The site on EutA, an ethanolamine utilization protein from Eubacteriales, posed a mixed chemical problem: a binder had to satisfy the backbone of an exposed strand edge while covering hydrophobic side chains interspersed with polar and charged ones. Every structure and binding outcome here came from computation, not experiment.

Target sequence: MEYLLSAGIDIGTTTTHLVISRIGIAVERGWGTVPKAEIKEKTILYQSPIYFTPLADGQIDLPQVQTIIHLELEKAGTTPDRI

Starting binder, 70 residues: SIVILFVNIDDEETQEELAKAIKEYIAKTYGISKDRVVVFLGPDAYKLELSKDYKVLAKYVNIALELANQ

The two are predicted to dock like this:
Amino acid sequence: MEYLLSAGIDIGTTTTHLVISRIGIAVERGWGTVPKAEIKEKTILYQSPIYFTPLADGQIDLPQVQTIIHLELEKAGTTPDRI
Amino acid sequence: SIVILFVNIDDEETQEELAKAIKEYIAKTYGISKDRVVVFLGPDAYKLELSKDYKVLAKYVNIALELANQ
């Protein structure tokens, strides 16, 4: 079984959230040239807190959002679960 | 190895710039080339991480594998 990382990041007008998952796949290789993958399992490795999206004058505060994403990606990279 | 990034950003003006920055941070965090991070911009990409139904996720996984060409 092979493993992939996936990251889901939602930056909405209300909430900002990051999830990191490990996807376990089985890769089928026939005599054809293109492998096909079947998902066998998915495990959430890291889930950030759900933040209220930082706003400035009613609009998404991009510097603050980038700070949140930076911080949460650093935390995810130091968790015990890794690829 | 590849990393798949699903990004849903409710700011059309900045979504490409922010997604590019996130892609670069992910590549740095996991010590891989940014070309090994496959990005999908979509309305429900975030829900794919939380869903127990893998049909849609499997489609994106297979697209990402083909694009990465390994």

The binder's strand paired with the target's from L5 to I11. Its first helix lay along the target helix spanning L62 to L73, while its second and third reached the target's sheet and the stretch around I39. Each mutant was compared with the baseline, the best design up to that point.

Carrying I9L and L18M, the binder was predicted to be no different from the baseline. On the strand, leucine kept target I11 and added I60; on the first helix, methionine extended from target Q66 to L62 and V65. The extra hydrophobic contact brought no evident benefit, and neither change was kept.

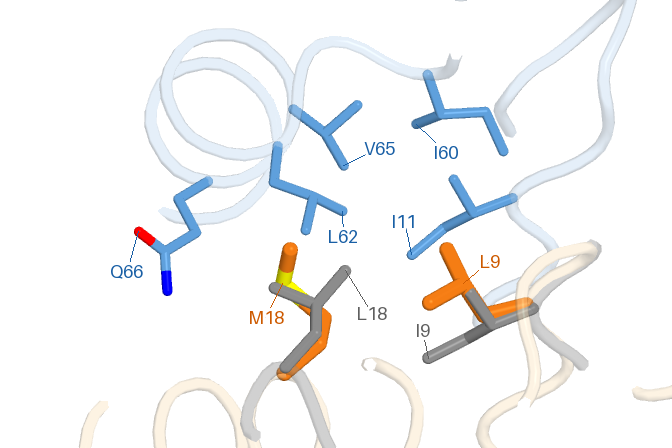
L18M and I9L beside target I11, I60, L62, V65 and Q66, with old side chains gray, new ones orange and target residues blue. Here and below, any dashes link polar atoms that lie close in one sampled model; the text goes by what most predictions agree on, which may be fewer bonds.

The I26V and E49K mutant was expected to bind about as tightly as the baseline. Valine still met target L73. Lysine, on the second helix, lost the glutamate's hydrogen bonds to target S6, S21 and the G8 backbone, though it stayed against G8 and V19. The contacts did not explain why that cost so little, and the baseline stood.

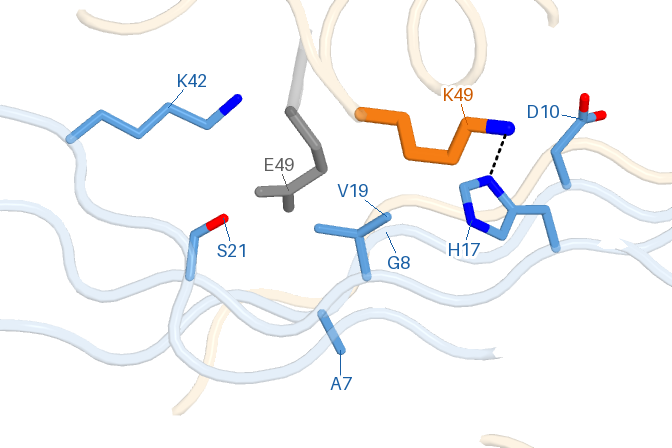
E49K with target G8, V19, S21 and K42.

Predicted binding was unchanged with F6M and L18F. Position 6 paired with target A7 and I9 through its backbone, which methionine could do equally well. The ring at 18 gained target I11 and V65, but binder I22 lost target I9, perhaps an even trade. Both changes were dropped.

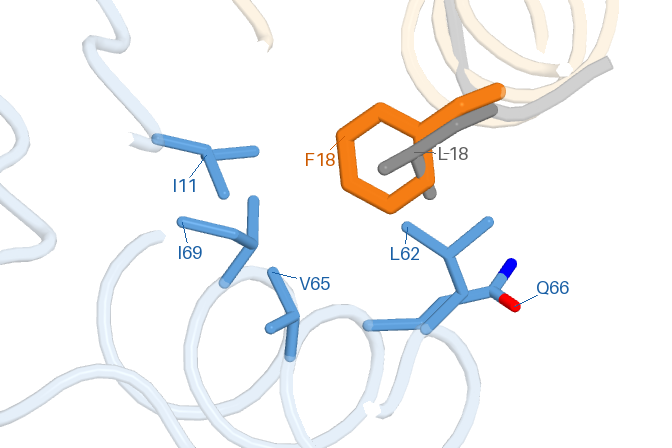
L18F among target I11, L62, V65, Q66 and I69.

With L5V and F6I, the binder probably matched the baseline in modelled affinity. The shorter valine held target A7 but lost I9, which binder V7 picked up, and isoleucine preserved the backbone pairing. Both β-branched residues suit a strand, but neither was retained.

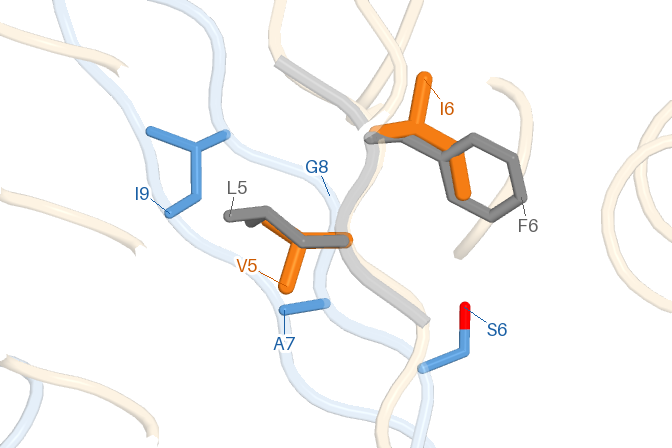
F6I and L5V along target S6, A7, G8 and I9.

The S51A and Y54D mutant was predicted to bind more tightly. Loop position 51 only grazed target K42 either way. On the third helix, aspartate kept target I39 but gave up the tyrosine's contact with K42. A negative charge near that lysine may have helped, although no salt bridge appeared and the contacts left the gain unexplained. This became the baseline.

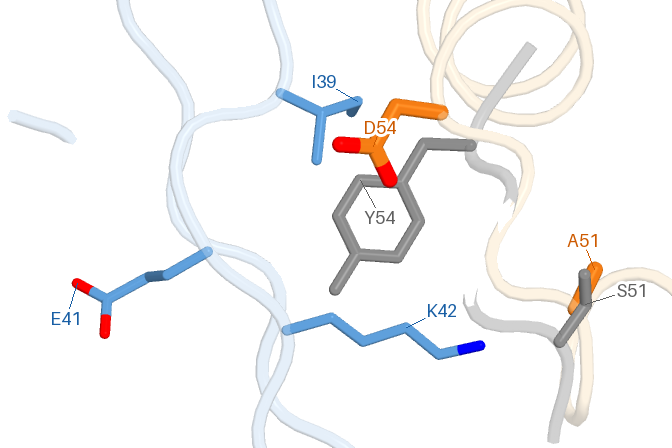
Y54D and S51A near target I39, E41 and K42.

Modelled binding was impaired by N8D with Y30F, and both were discarded. The strand's asparagine had hydrogen-bonded to target D10; aspartate put a like charge there instead, a plausible penalty. At the end of the first helix, phenylalanine kept target L5 and added I20, so it was the less obvious suspect.

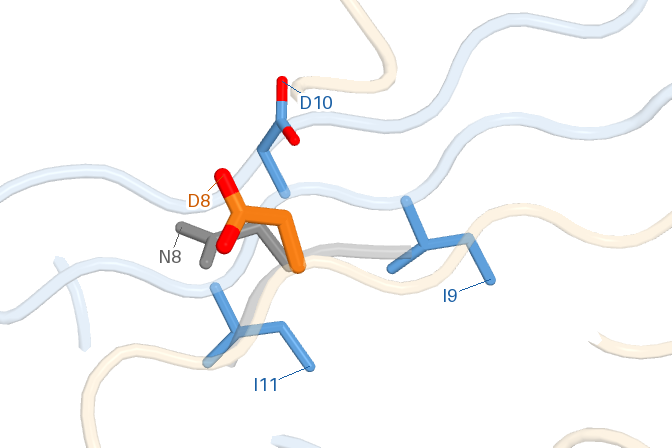
N8D facing target I9, D10 and I11.

Carrying T29Y and L57R, the binder was predicted to be stronger than the baseline. Threonine had scarcely reached the target helix, whereas tyrosine lay against H70, L73 and E74 and hydrogen-bonded to E74. Arginine, on the third helix, kept target I39 but exchanged I23 for K42, an unpromising like-charge neighbor. I would favor the ring as the cause, though it was not isolated. Both changes were carried forward.

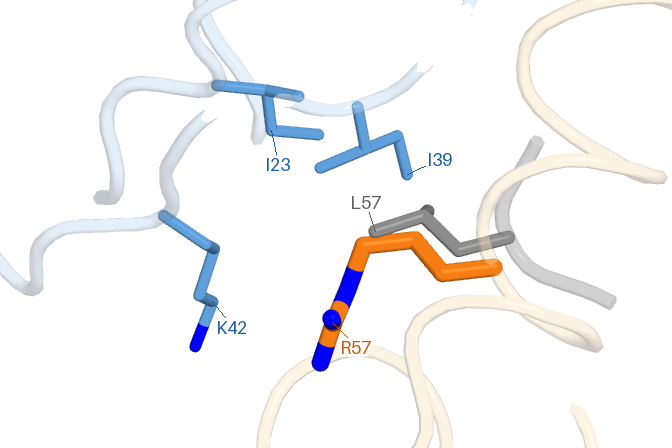
L57R beside target I23, I39 and K42.

The I4V and N62S mutant was expected to hold the target as well as the baseline did. Valine maintained the strand's backbone bonds to target L5 and A7, and serine, on the third helix, preserved the hydrogen bond to the target A37 backbone. These smaller residues apparently did the same jobs, and the baseline stayed.

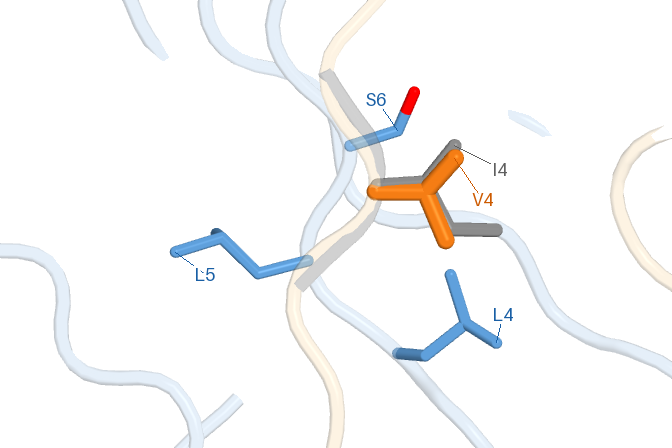
I4V alongside target L4, L5 and S6.

Predicted binding fell sharply with I2R and I26F, which were set aside. Arginine, near the binder's N-terminus, kept target L4 and gained a backbone bond to L5. Phenylalanine spread from target I69 to A7, I9 and L73, while binder Y29 lost target H70. The ring may have crowded the space between the target's strand and helix, since a smaller valine had been tolerated, but the arginine could not be excluded.

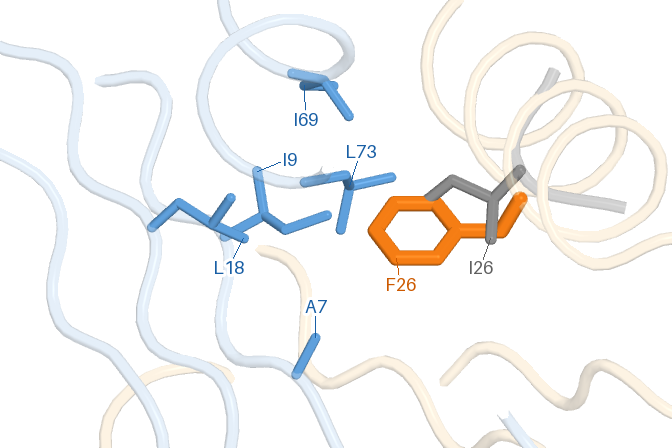
I26F amid target A7, I9, I69 and L73.

With L50I and A58E, the binder was probably stronger in predicted affinity, and it became the baseline. Position 50, on the second helix, went from marginal contact to nothing persistent. On the third helix, glutamate extended the alanine's contact with target I39 to E38 and accepted a hydrogen bond from the I39 backbone. That bond seemed the likelier source of the gain.

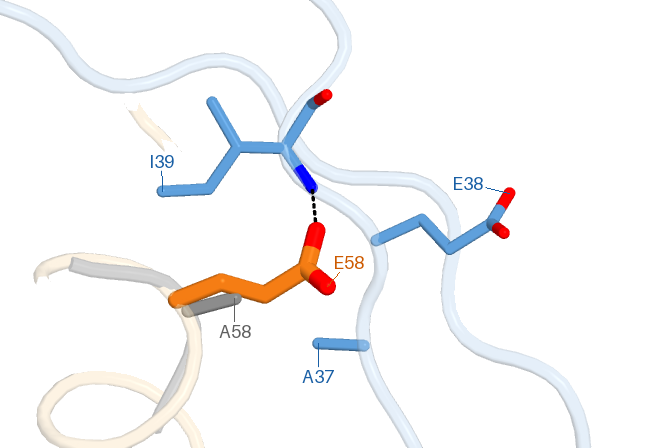
A58E against target A37, E38 and I39.

The A21V and E49D mutant was expected to bind far less tightly and was not kept. Valine, on the first helix, met target L62 as alanine had. Aspartate, one methylene shorter than glutamate, bonded to target S6 and the G8 backbone but lost S21, A7 and V19. Lost reach may have mattered, although lysine had earlier shed both serine bonds without evident cost.

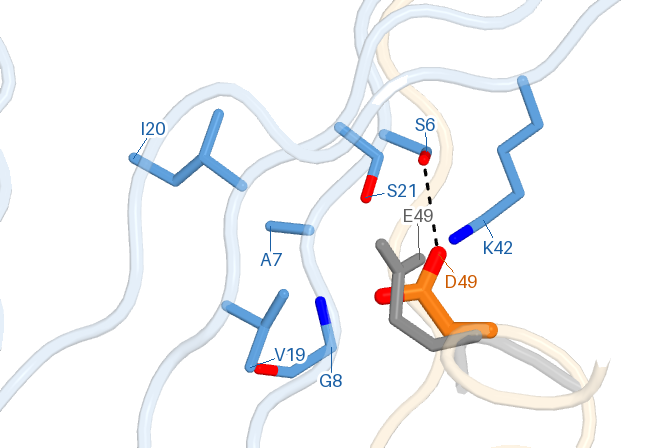
E49D with target S6, A7, G8, V19 and S21.

Modelled binding was severely impaired by Y30I with E58Y. Binder Y30 had rested against target L5, T79 and P80 and hydrogen-bonded to the T78 backbone; isoleucine held none of these. Tyrosine at 58 touched target A37 and E38 but lost I39 and its backbone bond. Either loss could have explained the drop, and neither change survived.

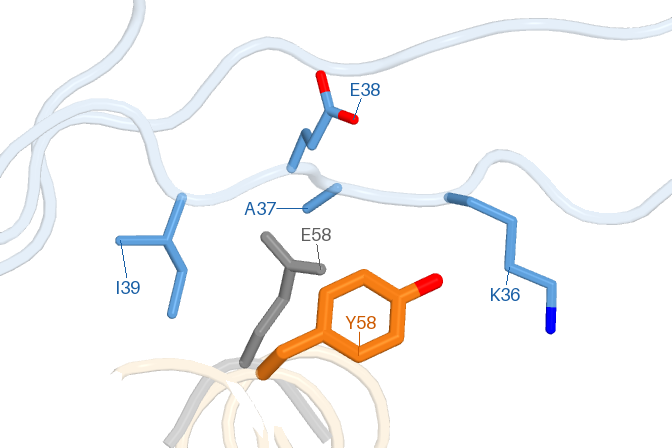
E58Y near target A37, E38 and I39.

Carrying Y29Q and E49Q, the binder was predicted to be much weaker, so the baseline remained. Glutamine at 29 bonded to the target L73 backbone but gave up H70 and E74, presumably lacking the ring's breadth. Glutamine at 49 kept both target serine bonds yet lost V19 and the backbone bond to K42. Notably, the tolerated lysine had kept V19, which both aspartate and glutamine lost.

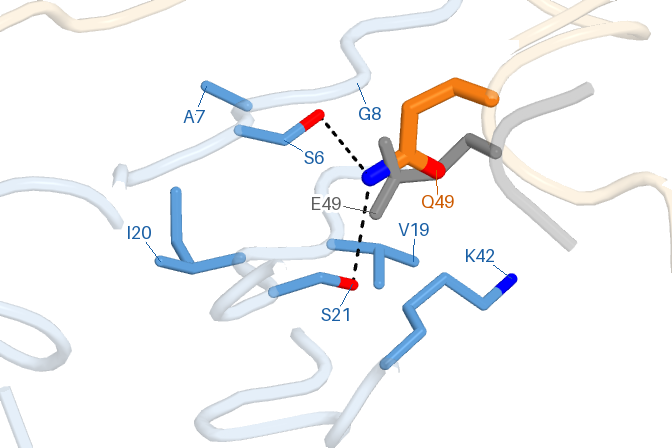
E49Q with target S6, G8, V19, S21 and K42.

The S1M and L18W mutant was expected to bind far more weakly than the baseline and was discarded. The N-terminal methionine touched target P80 but lost the serine's hydrogen bond to its backbone. Tryptophan traded target I60 for P63, while binder A21 and I26 lost their target contacts. Methionine and phenylalanine had been accommodated at 18, so the indole may have been bulky enough to displace the helix.

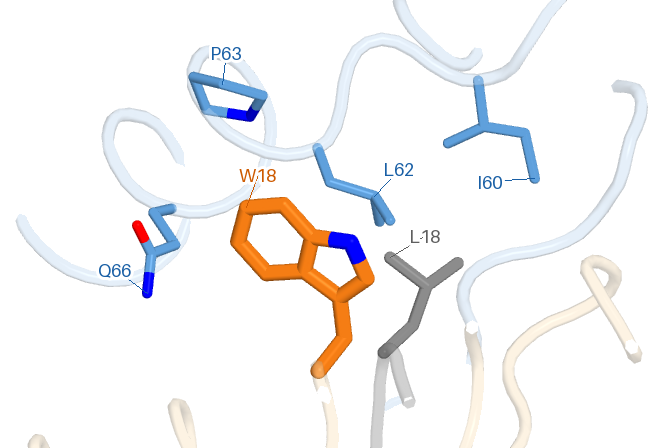
L18W among target I60, L62, P63 and Q66.

Predicted binding dropped steeply with I4W and Y29T, and neither was retained. Tryptophan preserved the strand pairing and added target L4 and S6. Threonine, the original residue at 29, surrendered the tyrosine's hold on target H70, L73 and E74. This again pointed to that ring, though the tryptophan may have contributed.

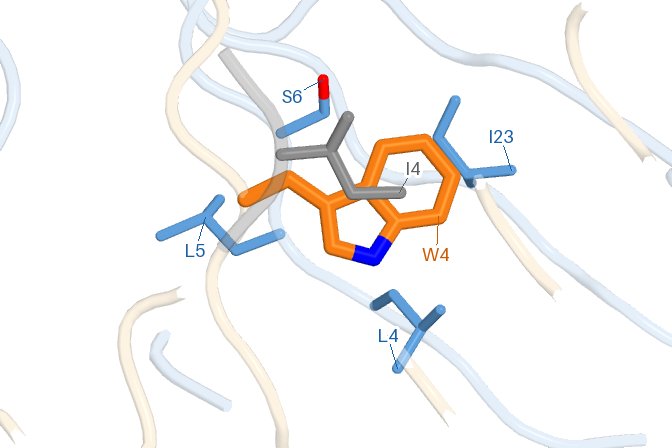
I4W beside target L4, L5, S6 and I23.

With Y30V and N69M, the binder was probably far weaker in modelled affinity, and the baseline held. Methionine, near the binder's C-terminus, made firmer contact with target P35. Valine only brushed target R82, losing the tyrosine's contacts and its bond to the T78 backbone. Like isoleucine, it seemed too short to bridge target L5 and the loop around P80.

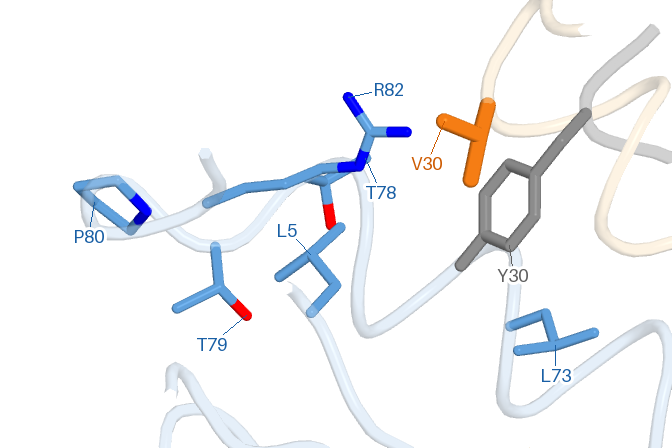
Y30V near target L5, T78, T79, P80 and R82.

The N8D and Y25E mutant was predicted to bind less tightly and was dropped. Aspartate again replaced a hydrogen bond to target D10 with a like charge. On the first helix, Y25 had covered target Q66, I69 and H70 and hydrogen-bonded to H70, whereas glutamate hardly reached that surface. Both changes plausibly hurt.

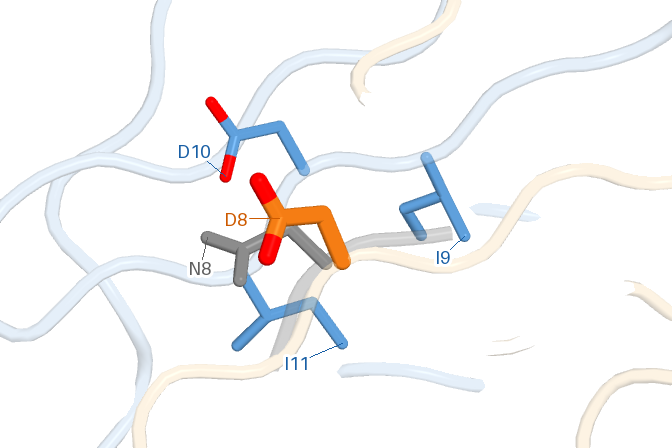
N8D next to target I9, D10 and I11.

Modelled binding was impaired with I22M and N62I, leaving the baseline in place. Methionine, on the first helix, added target I9 to I69, but binder A21 and I26 lost their target contacts. Isoleucine could not make the bond to the target A37 backbone that asparagine and serine had both supplied, which may have accounted for the decline.

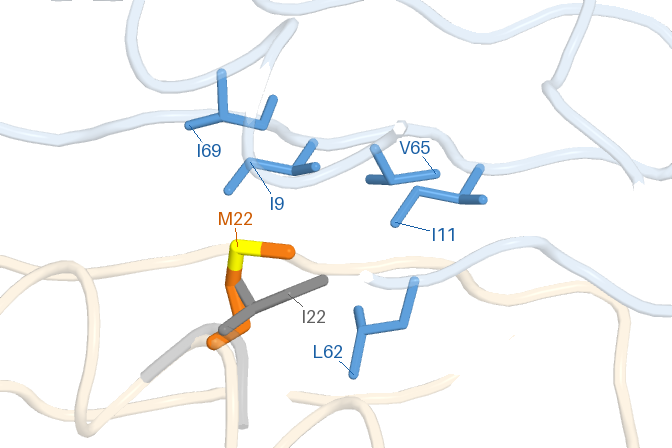
I22M among target I9, I11, L62, V65 and I69.

The best design thus carried T29Y, L50I, S51A, Y54D, L57R and A58E. It was predicted to bind far better than the start, with a confidently modelled interface.

Final sequence: SIVILFVNIDDEETQEELAKAIKEYIAKYYGISKDRVVVFLGPDAYKLEIAKDDKVREKYVNIALELANQ

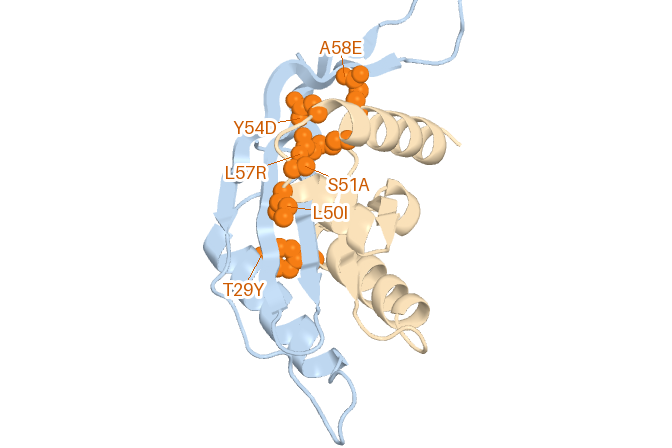
The final complex, with the target pale blue, the binder pale orange and side chains that differ from the start as orange spheres.

Because changes came in pairs, single-position preferences remain inferences. The predictions favored a binder strand paired through its backbone at 4, 6, 8 and 10, with a neutral hydrogen-bonding residue at 8 facing target D10. On the first helix, they favored moderate-sized hydrophobes at 18, 22 and 26, tyrosines at 25 and 29 against the target helix, and another at 30 reaching target T78 to P80. Elsewhere they favored a long side chain at 49 that reached target V19, aspartate over tyrosine at 54, and glutamate at 58 and a small polar residue at 62 to bond with the target backbone at I39 and A37. They argued against an acid at 8, tryptophan at 18, phenylalanine at 26, and replacing the first helix's tyrosines with non-aromatic residues.